Designing a small binder for a Corchorus B3 domain

The edge of a beta sheet poses a particular chemical problem. Its backbone amides can hydrogen-bond to water, so a partner has to offer a good replacement while also accommodating the greasy and charged side chains nearby. That was the problem on a TF-B3 domain-containing protein from Corchorus, and the partner was a 75-residue minibinder. Every structure here was computed, and every statement about binding was inferred from those structures, with nothing measured.

Target sequence: MALCSKIIEHDDTGRYLTINQIYTEPFPSAAASGKLRVEDNNGIVWILSYRVKSGGTRVFSGDWPRFVQNYKVKAGNTIVIGMNGTGSTDHKIEVM

Starting binder sequence: MSEILRKAVKALKRQGVLIIALEGDKLRLYAASKNEPPIQFAEFRGPEAERIWAEFEEAYRTREGKREFRELLRQ

In the starting model, the binder's first strand lay alongside the target's first strand. Binder Gly16, Leu18, Ile20 and Leu22 made backbone hydrogen bonds with target Ile7, Ser5, Leu3 and Met1, respectively. A binder loop reached the target's Asn20, and three helices supplied further contacts. A script chose the edits, and each variant was made from, and compared with, the running best, initially this design.

The I20E variant was dropped, with far weaker predicted binding. Binder Ile20 had paired through its backbone with target Leu3, and with glutamate there, no reliable complex emerged. Glutamate has the same backbone groups, so the likely trouble was its side chain, which is charged and less suited to a strand than isoleucine.

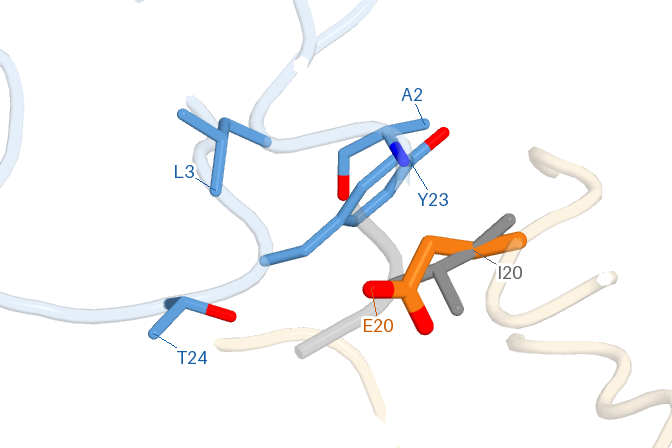
The I20E edit near target Ala2, Leu3, Tyr23 and Thr24, with the old side chain in gray, the new one in orange and the target's residues in blue. The close-ups each come from a single predicted structure, whose polar contacts are dashed; the text goes by what most predictions agree on, which may be fewer bonds.

With K13Q and S33A in place, predicted binding was much weaker than for the running best. Binder position 13, in the first helix, still grazed target Ile7, and loop position 33 kept its backbone hydrogen bond to target Asn20. Farther away, binder Tyr60 lost its contact with target Lys92 and its hydrogen bonds to the backbone of Lys92 and Ile93. The contacts at the edited positions did not explain the loss.

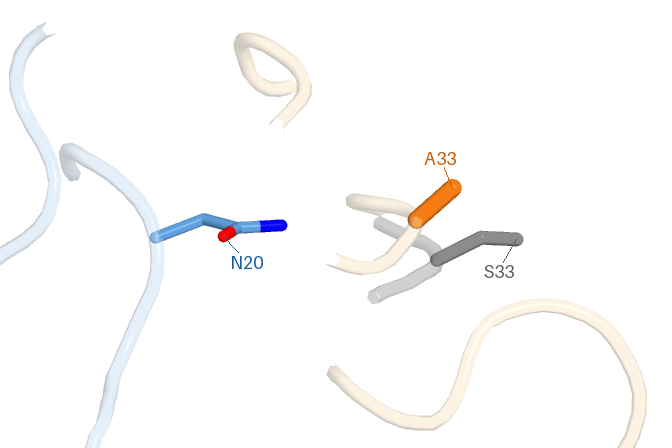
The S33A edit beside target Asn20.

For L12A, the prediction was a large loss of affinity. Leu12, in the binder's first helix, had rested against target Ser5, Lys6 and Ile7, and the alanine variant found no convincing binding position. A methyl group probably could not fill the space that leucine occupied beside the paired strands.

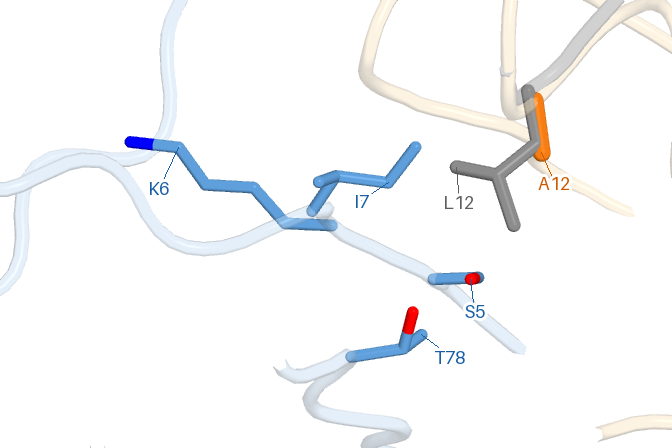
The L12A edit with target Ser5, Lys6, Ile7 and Thr78.

The variant with V17M and K66T was expected to bind about as well as the running best, which stayed in place. On the binder's first strand, methionine kept valine's contact with target Lys6 and also reached the target's Ile19 and Asn20. In the third helix, threonine still touched target Met96 but gave up lysine's salt bridge with Glu94. Binder Lys34 gained a salt bridge with target Asp11, while binder Tyr60 again let go of target Lys92 and Ile93. Gains and losses may have cancelled.

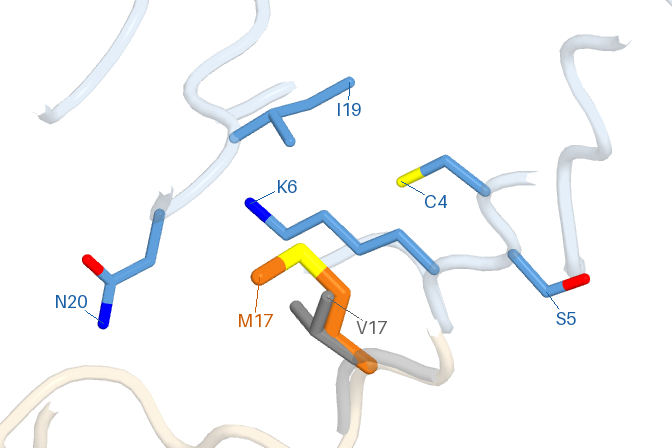
The V17M edit with target Cys4, Ser5, Lys6, Ile19 and Asn20.

What V17T and Y60L did to predicted binding was leave it about as it was, and neither was kept. Binder Thr17 only brushed the target, including the Lys6 that valine had leaned on. In the binder's second helix, Tyr60 had contacted target Leu3, Val80, Lys92 and Glu94, whereas leucine touched Leu3 and Met96 and made no hydrogen bonds. Binder Glu23 also came to rest on target Tyr23. The tyrosine's hydrogen bonds appeared dispensable, at least in this combination.

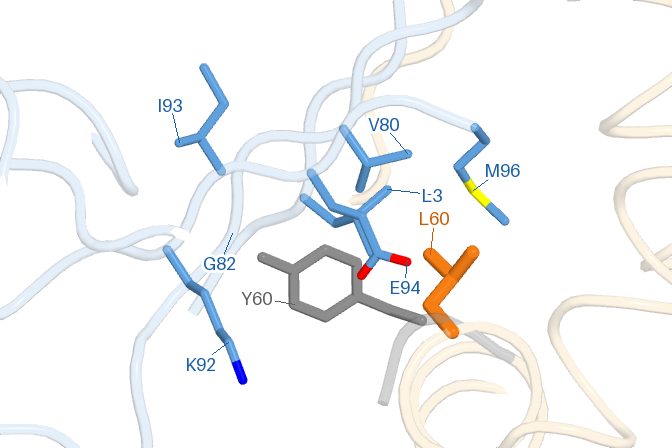
The Y60L edit with target Leu3, Val80, Lys92, Ile93, Glu94 and Met96.

The variant with L18Y and I19Y was set aside, being predicted to bind far worse. Binder Leu18 had paired with the backbone of target Ser5, and binder Ile19 had touched target Gln21. With both replaced, no dependable complex formed in the model. Adjacent tyrosines may have crowded the two faces of the strand, though neither was tested alone.

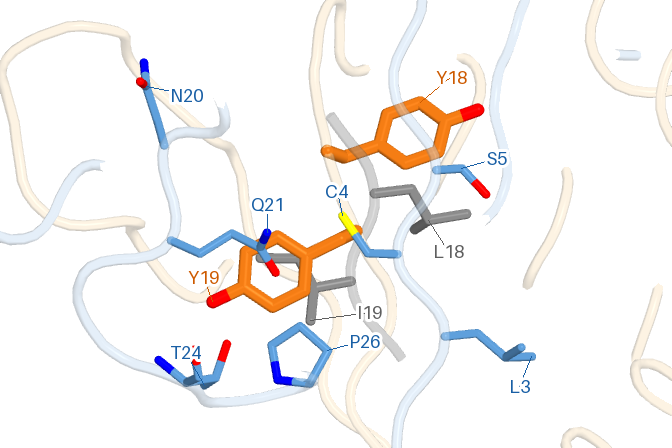
The L18Y and I19Y edits laid onto the earlier design's pose, near target Leu3, Cys4, Ser5, Asn20 and Gln21.

With L12M and K13T in place, modelled binding fell far below that of the running best. Binder Leu12 had covered target Ser5 through Ile7, with Lys13 just reaching Ile7, and the variant could not be placed on the target with any certainty. Methionine may have been a poor match for leucine's branched shape, or threonine may have unsettled the helix.

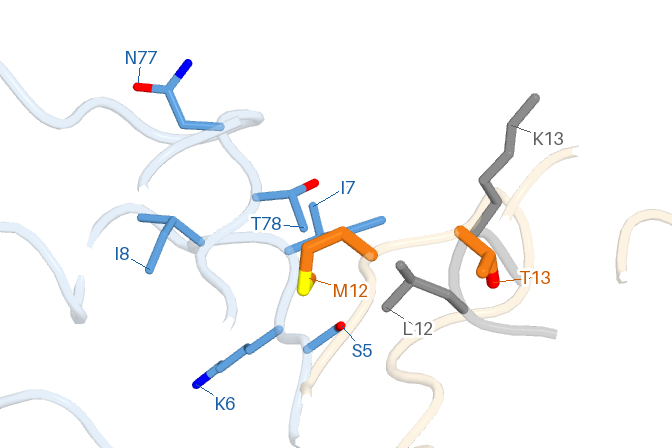
The L12M and K13T edits laid onto the earlier design's pose, near target Ser5, Lys6, Ile7 and Thr78.

For L12A together with N35D, the predicted outcome was a steep loss of affinity. Again no reliable complex emerged. Asn35, in the binder's loop, had only skimmed target Asn20, and since L12A alone had already removed the cover over target Ser5 through Ile7 with the same result, little could be learned about the aspartate.

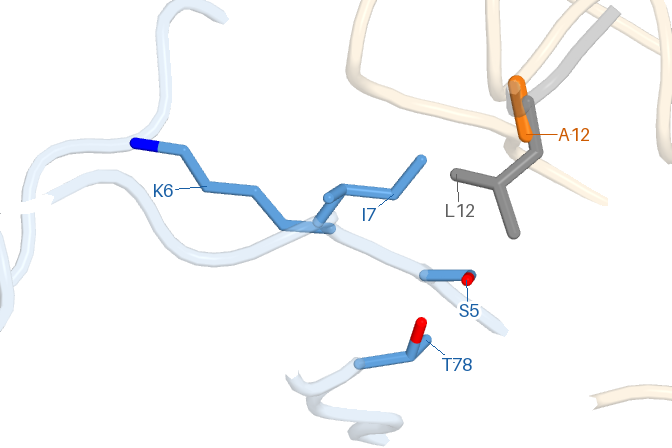
The L12A edit of this variant beside target Ser5, Lys6, Ile7 and Thr78.

The E55A variant was expected to bind more tightly, and it became the running best. Position 55, in the binder's second helix, had no lasting contact with the target before or after. Binder Tyr60, however, left target Lys92 and Ile93 and hydrogen-bonded to Ser5. Alanine favors helices, so the benefit may have come through the binder's own fold, but the contacts did not settle this.

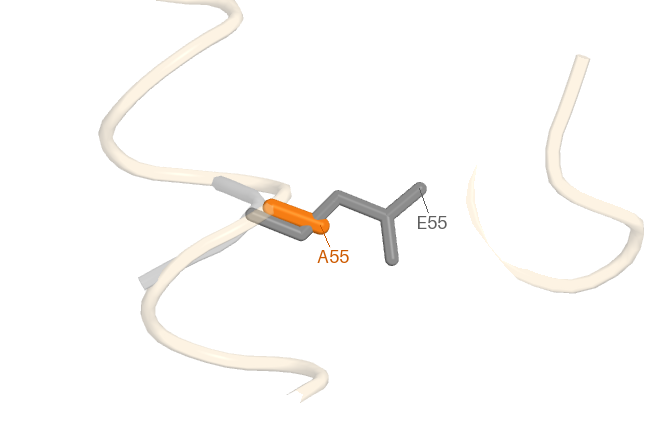
The E55A edit, with no target residue close enough to be drawn.

What E23Y and S33L did to predicted binding was weaken it, so the running best stood. Glu23, on the binder's first strand, had sat near the like-charged target Glu25. Tyrosine removed that pairing, hydrogen-bonded to target Thr24 and lay against Thr24, Glu25 and Pro26, while binder Leu33 kept the backbone bond to target Asn20. These favorable-looking contacts did not account for the result. Both variants that replaced binder Ser33 had now lost ground, suggesting that serine might help shape the loop, although each carried another edit.

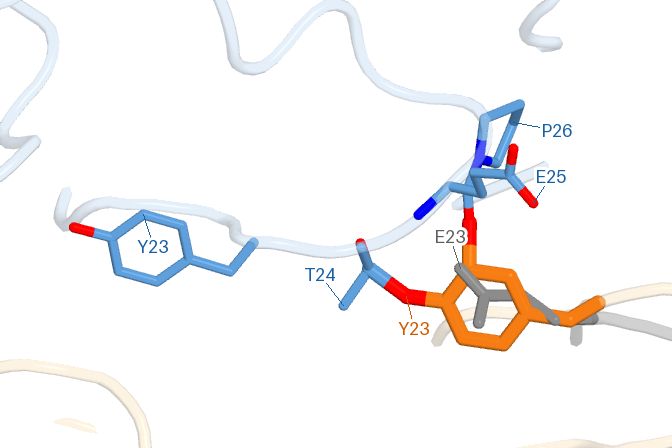
The E23Y edit with target Tyr23, Thr24, Glu25 and Pro26.

The variant with K34R and Y60L was a keeper, predicted to bind better, and both edits joined E55A in the running best. Binder Lys34 had by then formed a salt bridge with target Asp11, and arginine, with its broad guanidinium group, bridged both Glu9 and Asp11. Binder Leu60 kept tyrosine's contacts with target Leu3 and Val80, but not those with Ser5 and Met96. Binder Arg70 gained a salt bridge with target Glu94, and binder Pro38 and Leu73 reached target Asn20 and Thr78, respectively. Arginine was a plausible source of the gain, but the edits were not separated.

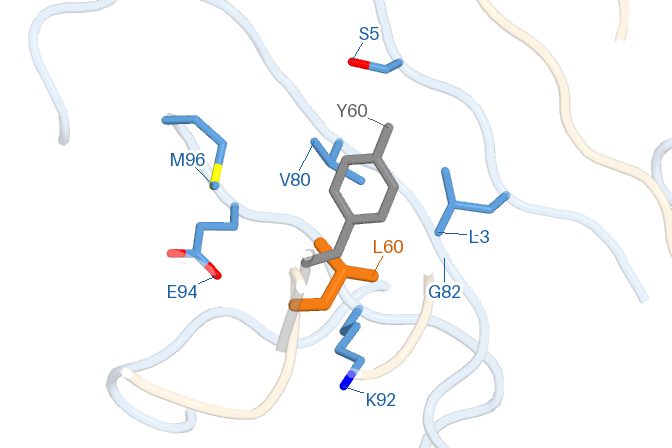
The Y60L edit with target Leu3, Ser5, Val80, Lys92, Glu94 and Met96.

With A59R and L60E in place, predicted binding was far weaker than for the running best. Binder Ala59 had made no persistent target contact, while Leu60 had sat on target Leu3 and Val80, and the variant gave no trustworthy complex. That nonpolar patch had accepted tyrosine and leucine, so a carboxylate there was the likelier problem, though the arginine may have contributed.

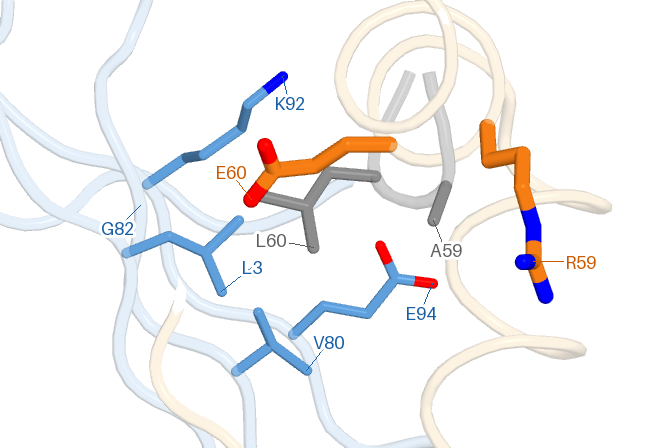
The L60E and A59R edits laid onto the earlier design's pose, near target Leu3, Val80, Lys92 and Glu94.

For I19F with A21I, the prediction was a gain of affinity, and both were carried into the running best. Binder Ile19 had by then been resting on target Ile22, and phenylalanine extended that contact to the target's Cys4, Ile19, Asn20 and Phe27. Binder Ala21 had hardly reached the target, whereas isoleucine settled against its Ala2, Ile22 and Glu25. Together the larger side chains, on the same face of the strand, seemed to fill a mostly hydrophobic surface more completely.

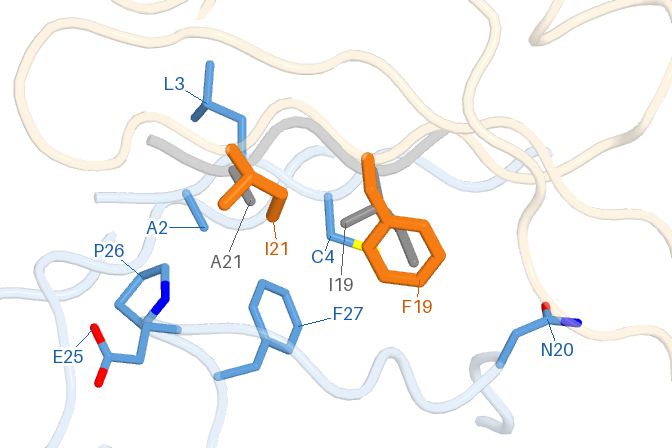
The I19F and A21I edits with target Ala2, Cys4, Asn20, Glu25 and Phe27.

The variant with F19Y and E57Y was expected to bind much less tightly than the running best. Binder Tyr19 kept target Cys4 and Ile22 but lost the target's Ile19, Asn20 and Phe27, and binder Ala32, Glu36 and Pro38 also parted from Asn20. In the second helix, Tyr57 reached target Asn84, where glutamate had made no regular contact, and binder Leu60 gained a backbone hydrogen bond to target Asn41. The hydroxyl at position 19 may have fitted poorly, consistent with the earlier tyrosine there, but both came with a second edit.

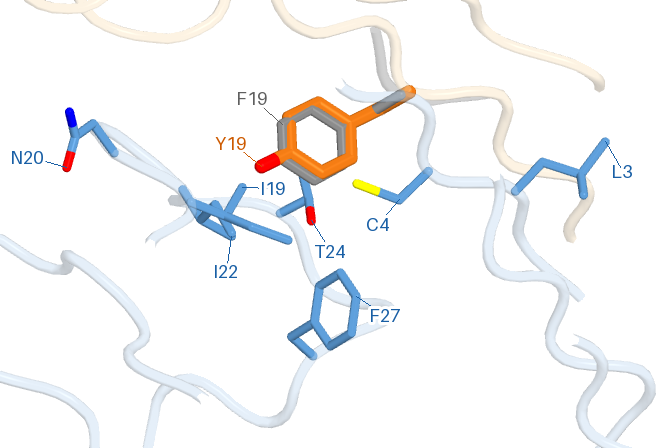
The F19Y edit with target Cys4, Ile19, Asn20, Ile22 and Phe27.

What K13F and A32H did to predicted binding was weaken it severely. Binder Lys13 had been lying against target Ile7, and Ala32, on the binder's second strand, against target Asn20. With the two rings, the model found no credible arrangement. Histidine may have been too large for alanine's place, but every variant that changed Lys13 also fared badly, so the cause remained open.

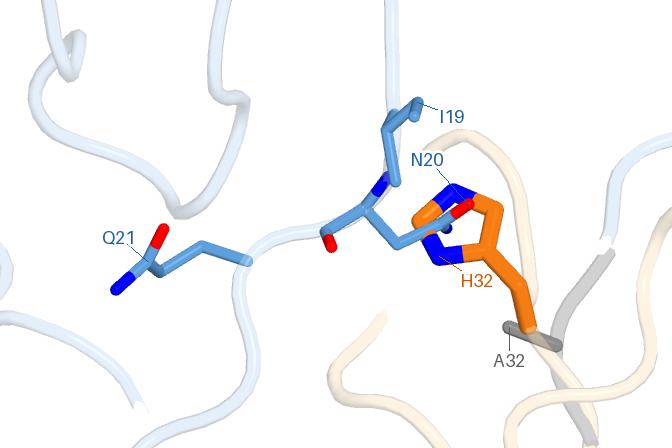
The A32H edit laid onto the earlier design's pose, near target Ile19, Asn20 and Gln21.

The E36P variant was dropped, with far poorer predicted binding. The backbone of Glu36, in the binder's loop, had hydrogen-bonded to target Asn20, and with proline no reliable complex remained. Proline lacks an amide hydrogen and restricts the backbone, and either property could have disrupted the loop's hold.

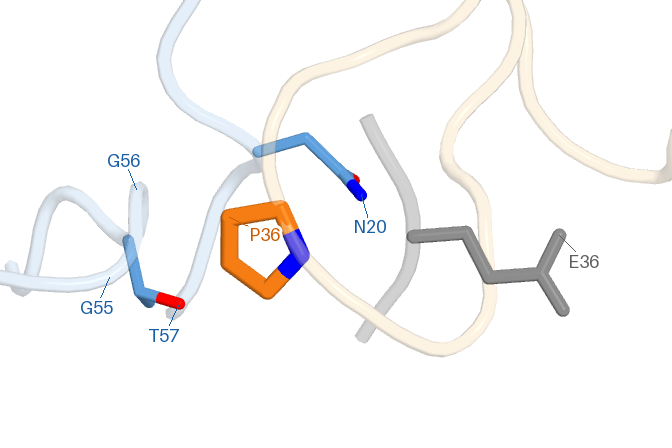
The E36P edit laid onto the earlier design's pose, near target Asn20, Gly55, Gly56 and Thr57.

With K66L in place, predicted binding was much weaker than for the running best. Binder Lys66 had touched target Met96 and formed a salt bridge with Glu94, whereas leucine merely touched Glu94. Binder Phe19 and Ala32 also lost target Asn20, although binder Arg34 gained a backbone bond to it. Threonine had given up the same salt bridge without a net penalty, in an earlier design and alongside V17M, so the lost Met96 contact or the wider shift may have mattered too.

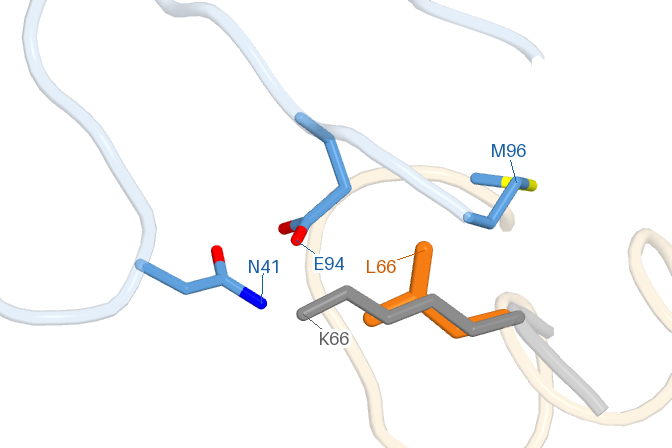
The K66L edit with target Asn41, Glu94 and Met96.

For P38N with E57K, the predicted outcome was a loss of affinity, and neither was kept. Pro38, in the binder's loop, had rested on target Asn20, Gln21 and Ile22, but asparagine retained only Ile22. Binder Lys57 only grazed target Asn84. Binder Phe19 and Ala32 lost target Asn20, and binder Tyr30 lost target Ile22. Proline's rigidity may have organized this region, although a cost from replacing Glu57 could not be excluded.

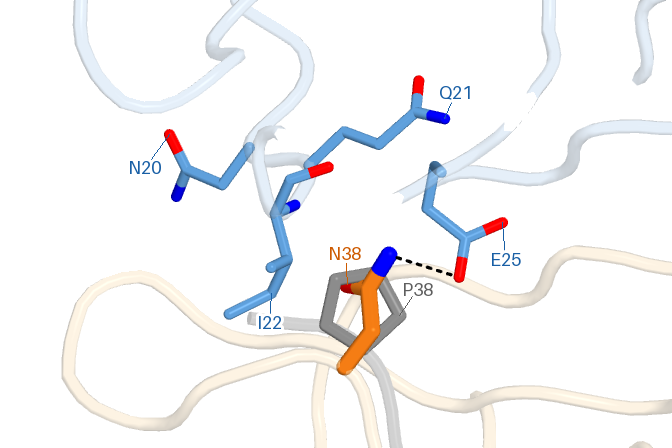
The P38N edit with target Asn20, Gln21, Ile22 and Glu25.

The best design overall therefore carried I19F, A21I, K34R, E55A and Y60L. It was predicted to bind far better than the starting design, and its interface was modelled with confidence.

Final binder sequence: MSEILRKAVKALKRQGVLFIILEGDKLRLYAASRNEPPIQFAEFRGPEAERIWAAFEEALRTREGKREFRELLRQ

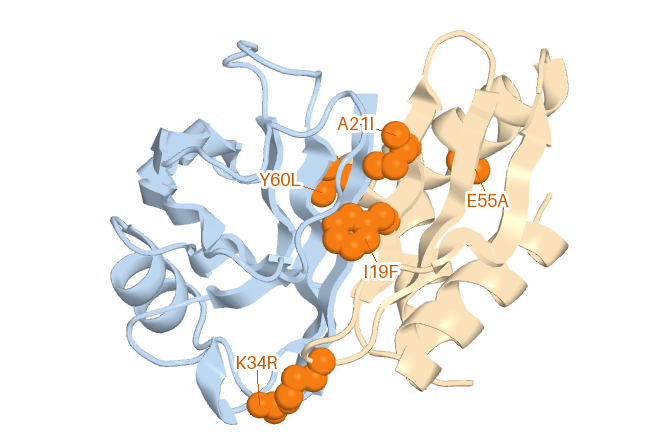
The whole final complex, with the target in pale blue, the binder in pale orange and the side chains that differ from the start as orange spheres.

For this target, the predictions favored a binder strand paired along target Met1 to Ile7, supported by leucine at binder position 12 and isoleucine at 20. They favored phenylalanine at 19 and isoleucine at 21, taken together, over the surface around target Ile22, and an uncharged, hydrophobic side chain at 60 against target Leu3. The best model placed positive charges opposite the target's acids, with binder Arg34 at Glu9 and Asp11, and binder Lys66 and Arg70 at Glu94. It also kept binder Ala32, Ser33, Glu36 and Pro38 around target Asn20, with alanine at 55 away from the interface.

The clearest things to avoid, according to the predictions, were alanine at binder position 12, glutamate at 20, proline at 36 and leucine at 66. Paired edits argued more tentatively against tyrosine at 19, glutamate at 60, and replacing binder Lys13, Ala32, Ser33, Glu57 or Pro38.